The UPF0342 protein EDD71_105161, from Clostridiaceae, posed a problem of mixed chemistry. Its helical surface sets nonpolar and aromatic side chains among charged ones, so a binder had to cover the former while accommodating the latter. The starting binder was an 83-residue miniprotein with three helices. All structures and binding outcomes here were computed, not measured.

Target sequence: MSVYDKAHELARALKVAPEVVEYKRALDKIKANEKNKKMVDDFRNKQIEMYKLKMEGKEPSKEQMDAINNLMGIISLNSDIREFLGAEMRFSRLWEDIMKILGDAVDIDLDFGQNK

Starting binder sequence: MKEEEKKKKKKKLLKEFMDFIERLKEEIKNTDDPEEKRQLKNLGFAKGNYYMSKIKSIGGSNDEDVKAARFFIKALVFSLFLI

Co-folded model of the target and the binder:
Amino acid sequence: MSVYDKAHELARALKVAPEVVEYKRALDKIKANEKNKKMVDDFRNKQIEMYKLKMEGKEPSKEQMDAINNLMGIISLNSDIREFLGAEMRFSRLWEDIMKILGDAVDIDLDFGQNK
Amino acid sequence: MKEEEKKKKKKKLLKEFMDFIERLKEEIKNTDDPEEKRQLKNLGFAKGNYYMSKIKSIGGSNDEDVKAARFFIKALVFSLFLI
């Protein structure tokens, strides 16, 4: 049985995996609701801004902290957004696990950085 | 000194990826073909995996720096699927 046959078997398993199905369903729900989509977009942008500050060795301003805390509060009361973020986390973890299995098999990580 | 060099390398890679994702988002928004949009999103996802691997290979003072970088890369990648 070829590597390609096994790859197709994996692809079929992914199509029905709960993590994949739930993420796609939750994503469709978010995109269909413009208000929720905007809230998720805003949350993403604030996460990115916070990380940029960390890279620069800076602390967020009071206004920045207040804004993200307020948005987190609103999001915590929104079951569709909570479901989406949870589903995304589970899908991301599944994908990382698969990438680790494949990477370990071909030993790419050792070649790319072990000597630096 | 070696630790600071690793931090600089990771920062440079993260800025490169962020710039790439921003350009990719613009390209996706300007593309009408649904199949081309899907291919662009898949490219972003694949690039995310590549940058994740490069960040991990550089390492750091501890796993917390790698975790933070991984979280940032994921935020950028998954923002593509909202478009």
């Amino acid at each position: 049985m070829s590597v390609y046959d096994k790859a197709h078997e994996l692809a079929r398993a992914l199509k029905v995996a709960p993590e994949v199905v739930e993420y796609k369903r939750a994503l469709d729900k978010i995109k269909a609701n413009e208000k929720n989509k905007k809230m998720v977009d805003d949350f993403r942008n604030k996460q990115i801004e916070m990380y940029k500050l960390k890279m620069e060795g800076k602390e967020p301003s009071k206004e920045q902290m207040d804004a993200i805390n307020n948005l987190m509060g609103i999001i915590s009361l929104n079951s569709d957004i909570r479901e989406f973020l949870g589903a995304e986390m589970r899908f991301s973890r599944l994908w990382e696990d698969i990438m680790k299995i494949l990477g370990d098999a071909v030993d790419i990580d050792l070649d790319f950085g072990q000597n630096k | 000194m070696k630790e600071e060099e690793k931090k600089k390398k990771k920062k440079k890679l993260l800025k490169e990826f962020m710039d790439f994702i921003e350009r990719l988002k613009e390209e996706i928004k300007n593309t009408d073909d649904p199949e081309e949009k899907r291919q662009l999103k898949n490219l972003g996802f694949a690039k995310g995996n590549y940058y994740m691997s490069k960040i991990k290979s550089i390492g750091g003072s501890n796993d917390e720096d790698v975790k933070a970088a991984r979280f940032f890369i994921k935020a950028l990648v998954f923002s593509l699927f909202l478009i």

## Step 1: F78L and L82Y

On binder helix 3, F78 lay against target Y23, E88, F91 and S92, while L82 touched target V40 and made a backbone hydrogen bond to K37. The prediction for F78L with L82Y was sharply reduced binding. No reliable pose emerged to explain the loss, and the starting design was retained.

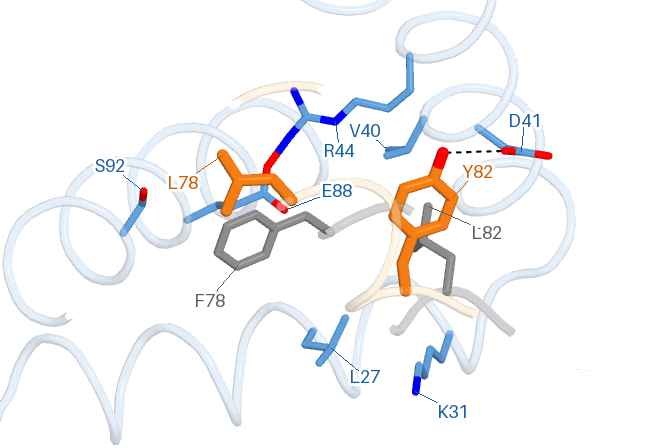
L82Y and F78L near target V40, E88 and S92, with old side chains gray, new ones orange and target residues blue. Only one of the repeated predictions is pictured each time, with dashes for its possible hydrogen bonds; a bond that most other predictions lack is treated as absent in the text.

## Step 2: K11I, K15A and L82E

On binder helix 1, K11 hydrogen-bonded to the backbone of target M55, which K15 only grazed. Combining K11I and K15A with L82E severely compromised predicted affinity. The binder could not be placed with confidence, though a carboxylate beside target V40 and D41 was a plausible liability.

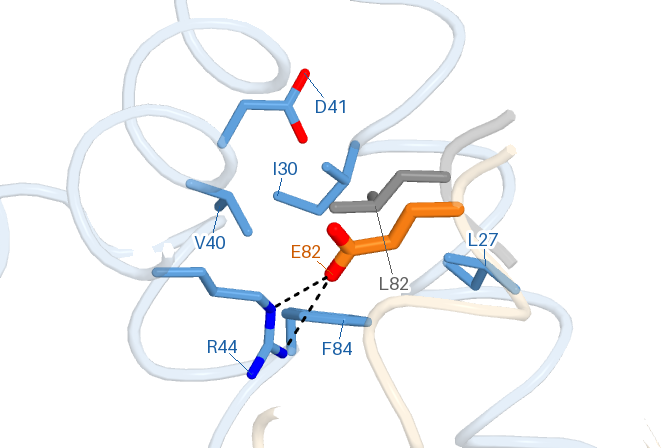
L82E near target V40, D41 and F84.

## Step 3: A69L and L76A

On binder helix 3, A69 scarcely reached target Y51, and L76 rested on target I48. A69L with L76A appeared highly unfavorable to modeled binding. L69 reached target M55, but A76 nearly lost I48, suggesting that the new packing could not replace the old.

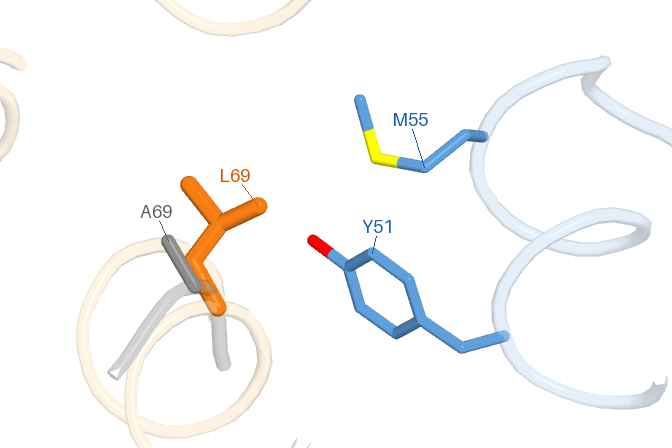
A69L beside target Y51 and M55.

## Step 4: S53V, F78H and L82F

S53V altered a helix 2 position without a stable target partner, while F78H and L82F revisited the residues facing target F91 and V40. Binding was predicted to fall. F82 spread over more of the target, including L27, I30 and F84. H78 hydrogen-bonded to target E88 but left Y23 and F91, a loss of aromatic packing that may have outweighed the gains.

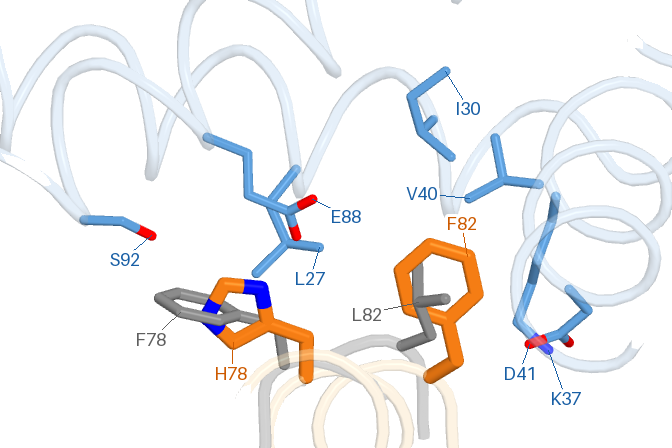
L82F and F78H near target L27, I30, V40 and E88.

## Step 5: K41R, F45Y and F81R

Binder K41 sat near the like charge of target K31, F45 covered target F91 and W95, and F81 touched target L27. Together, K41R, F45Y and F81R greatly weakened computed affinity. R81 still reached L27, but neither helix 2 replacement engaged the target steadily. Perhaps the hydroxyl of Y45 suited the aromatic patch poorly.

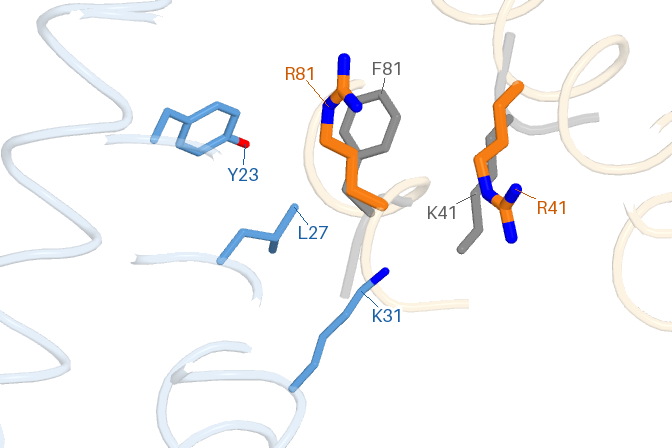
F81R and K41R near target Y23, L27 and K31.

## Step 6: M18Y and K56V

Binder M18, on helix 1, leaned on target K52, whereas K56, on helix 2, had no lasting target contact. M18Y with K56V seemed favorable to predicted binding, and this became the best design so far. Y18 spanned target I48 and K52, and binder K54 gained a salt bridge to target D111. The broader ring may have helped, although V56 could have contributed without touching the target.

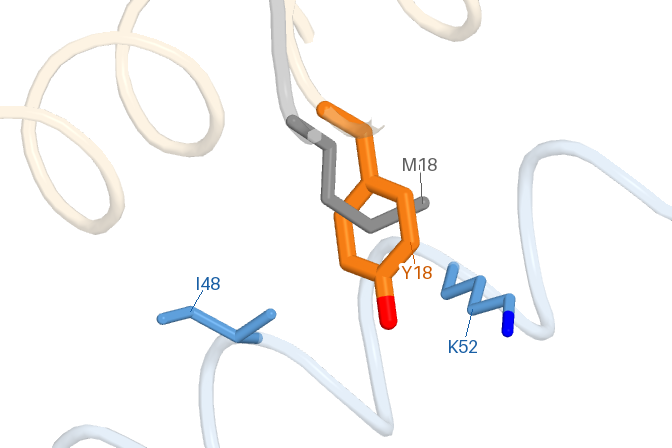
M18Y beside target I48 and K52.

## Step 7: M52L, F71L and L82K

Binder M52 grazed target E96, F71 met target Y51, and L82 lay against target V40 and D41. For M52L, F71L and L82K, the prediction was much weaker binding. Without a dependable pose, the cause remained unresolved.

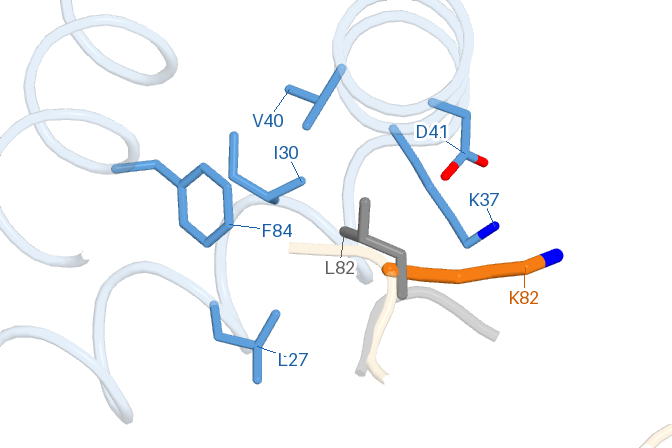
L82K, laid onto the earlier design's pose, near target K37, V40 and F84.

## Step 8: K11R and F45M

Binder K11 still bonded to the backbone of target M55, and F45 covered target F91 and W95. K11R with F45M left predicted affinity about unchanged and was not kept. Both replacements preserved these contacts, suggesting that a flexible nonpolar chain could stand in for the ring.

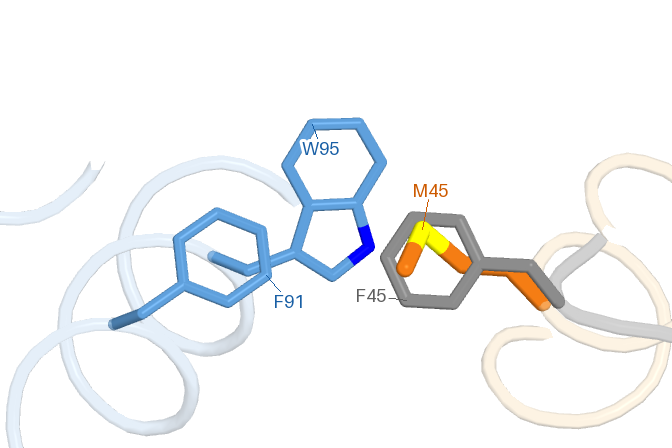
F45M beside target F91 and W95.

## Step 9: Y50F and L76F

Binder Y50, on helix 2, brushed target L110, and L76 rested on target I48. Y50F with L76F appeared strongly unfavorable to computed binding. F50 made no steady contact, F76 retained I48, and binder N49 lost target W95 and M99. The bulkier F76 may have disturbed the fit, but the contacts did not settle this.

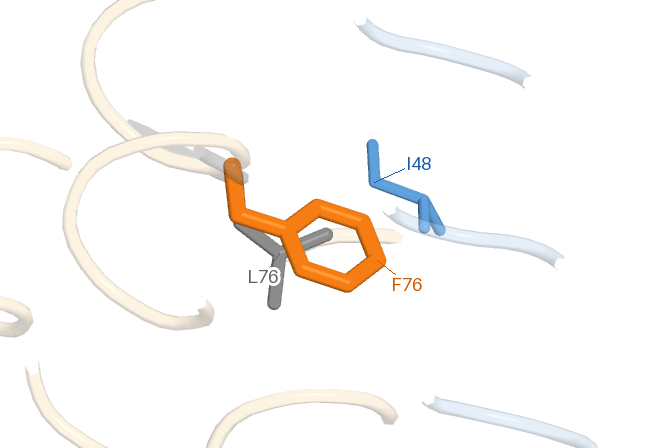
L76F beside target I48.

## Step 10: F45M, N49S and A75L

F45M returned with N49S and A75L. Binder N49 had hydrogen-bonded to target W95 and touched M99, while A75, on helix 3, hardly reached target R44 and I48. Binding was predicted to improve, and all three substitutions joined the best design so far.

L75 lay against target R44, Q47, I48 and Y51. M45 kept only W95, and S49 only M99. Leucine probably filled space that alanine had left empty, though it was never tested alone.

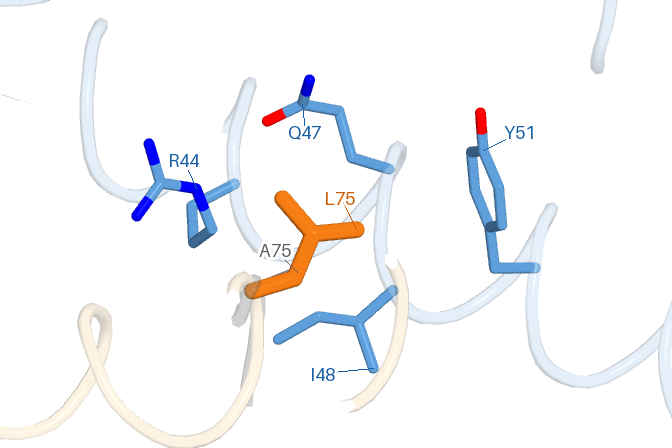
A75L among target R44, Q47, I48 and Y51.

## Step 11: M1K, L76Y and L82N

Binder M1 had no regular partner, L76 touched target I48, and L82 now met target V40, R44 and F84. M1K, L76Y and L82N badly compromised modeled affinity. The pose shifted, with Y76 still on I48. N82 hydrogen-bonded to target D41 but abandoned V40 and F84, probably a poor exchange because polar groups must shed water before pairing.

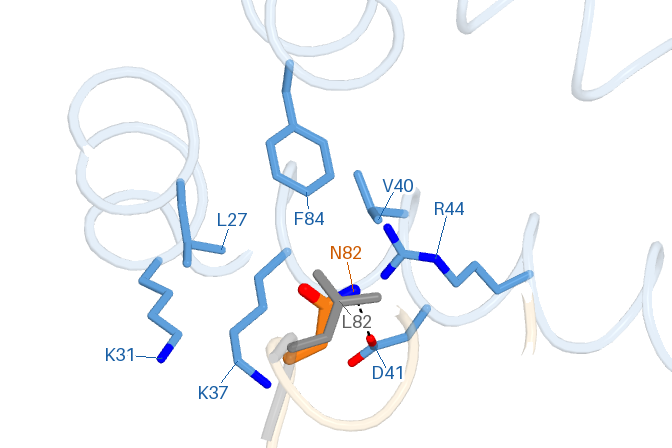
L82N near target V40, D41 and F84.

## Step 12: F71N, F78M and F81W

Binder F71 touched target Y51, F78 occupied its site by target Y23 and F91, and F81 made a backbone hydrogen bond to target K31. F71N, F78M and F81W seemed unfavorable to predicted binding. Those contacts survived, but binder M78 and K74 lost target S92, and L75 lost target I48, hinting at a looser fit.

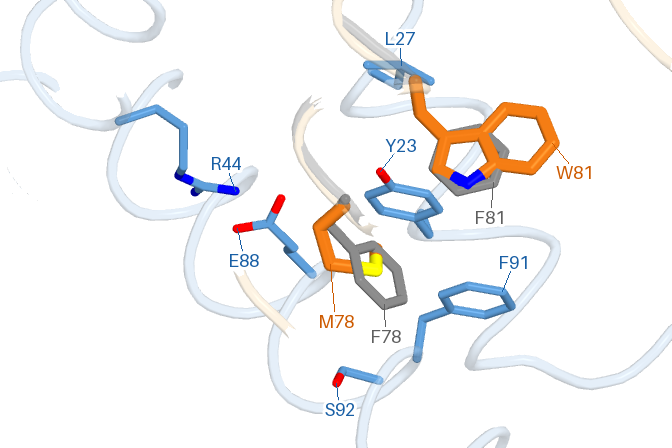
F78M and F81W near target Y23, L27, F91 and S92.

## Step 13: Y18M, F78W and L82E

Y18M restored the original residue facing target K52, while F78W and L82E replaced those facing target F91 and V40. The prediction was a steep fall in binding. M18 kept K52, but W78 left target Y23 and F91 for R44, and E82 merely grazed target K37. The indole was perhaps too large, and the carboxylate too costly to bury.

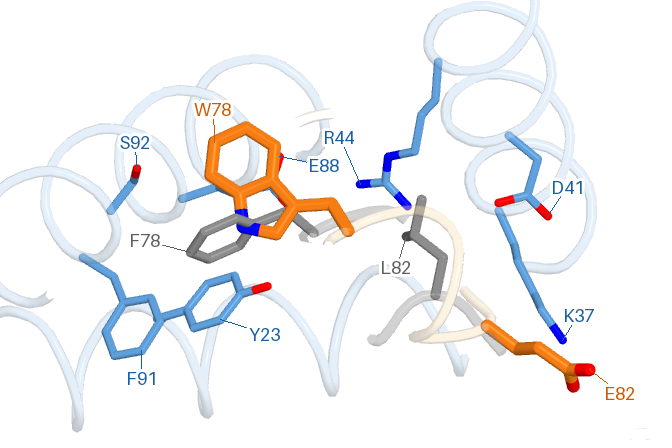
F78W and L82E near target Y23, K37, R44 and F91.

## Step 14: A69V and L75R

Binder A69 skimmed target M55, and L75 sat among target R44, Q47, I48 and Y51. A69V with L75R greatly lowered expected affinity. V69 found no stable partner. R75 formed a salt bridge to target E88, but lost Q47 and Y51 and approached the positive R44. Repulsion and lost packing probably outweighed the bridge.

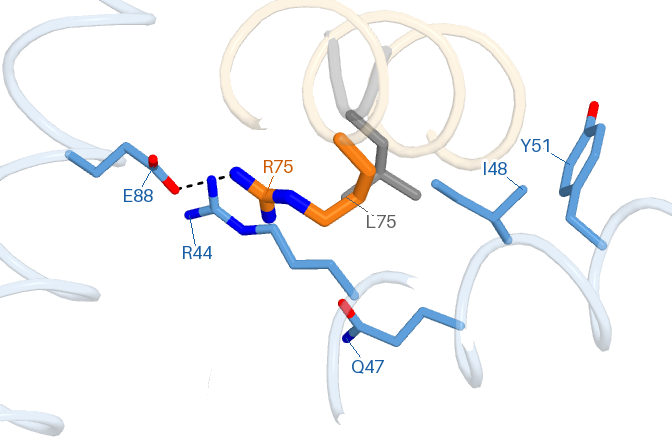
L75R near target R44, I48, Y51 and E88.

## Step 15: F71H and L82Q

Binder F71 rested on target Y51, and L82 on target V40, R44 and F84. F71H with L82Q appeared very unfavorable to modeled binding. H71 hydrogen-bonded to Y51, and Q82 to target D41 and R44. As in step 11, new hydrogen bonds apparently failed to repay lost nonpolar packing.

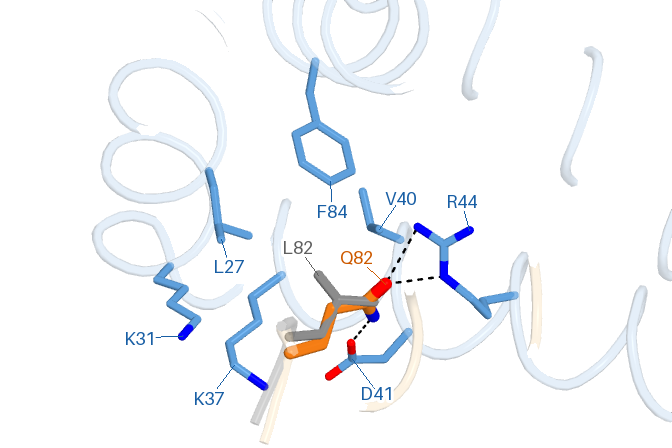
L82Q near target V40, D41, R44 and F84.

## Step 16: A69S and F72Q

Binder A69 lay at the edge of target M55, while F72 stretched across target I48, Y51, K52 and M55. A69S with F72Q was predicted to reduce binding drastically. No trustworthy pose resulted, but removing so broadly engaged a ring was the likelier cause.

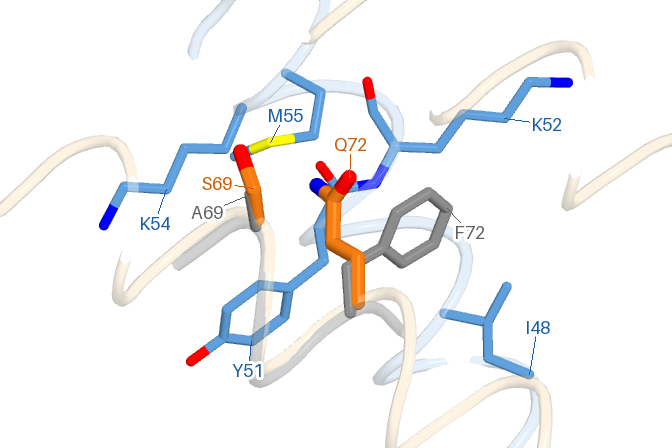
F72Q and A69S, laid onto the earlier design's pose, near target I48, Y51 and M55.

## Step 17: F71N, K74Y and F81Y

Binder K74 touched target S92 and formed a salt bridge to E96, while F71 and F81 met target Y51 and K31, respectively. F71N, K74Y and F81Y compromised predicted affinity. Y81 preserved the backbone bond, but N71 left Y51, and neutral Y74 touched E96 without pairing charges. Either loss could have mattered.

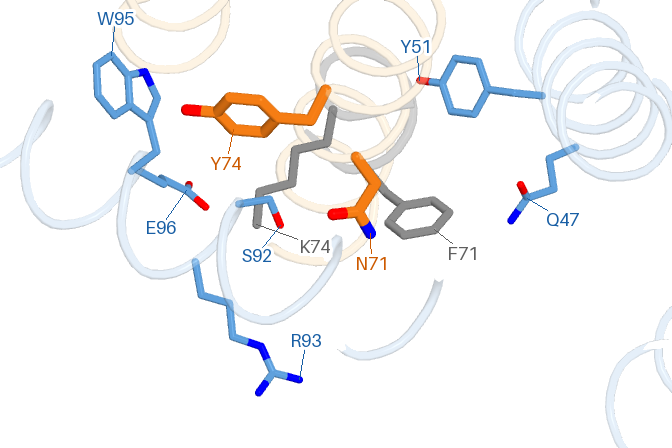
K74Y and F71N near target Y51, S92 and E96.

## What the target favored

The best design overall came from step 10 and carried M18Y, F45M, N49S, K56V and A75L. It had a confidently modeled interface and was predicted to bind far better than the start.

Final binder sequence: MKEEEKKKKKKKLLKEFYDFIERLKEEIKNTDDPEEKRQLKNLGMAKGSYYMSKIVSIGGSNDEDVKAARFFIKLLVFSLFLI

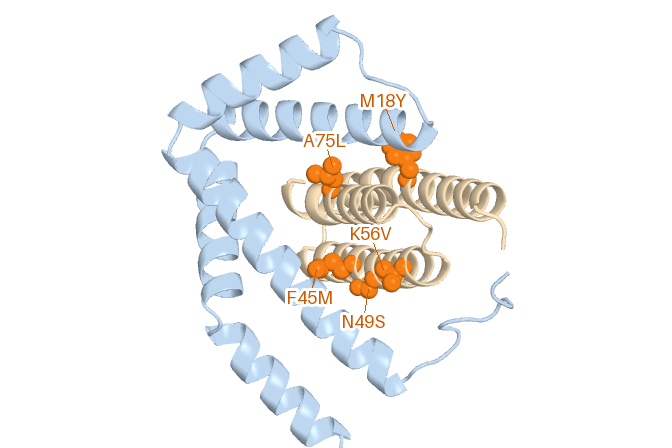
The final complex, with the target pale blue, the binder pale orange and side chains that differ from the start as orange spheres.

Because substitutions came in groups, preferences at single positions remained inferences. The predictions favored a nonpolar face on binder helix 3: phenylalanine at 72 and leucines at 75 and 76 around target I48, phenylalanine at 78 against target Y23 and F91, and leucine at 82 against target V40 and F84. Alongside it, positive binder R70 and K74 paired with target E96. The other helices offered tyrosine at 18 to target K52, and methionine or phenylalanine at 45 to target W95.

The predictions disfavored designs with polar or charged side chains at binder positions 72, 75 or 82, or with smaller or larger ones at 76 and 78. Aromatic replacements at 82 also appeared only in poorer designs. Well-fitted nonpolar packing generally fared better than hydrogen bonds or salt bridges gained at its expense.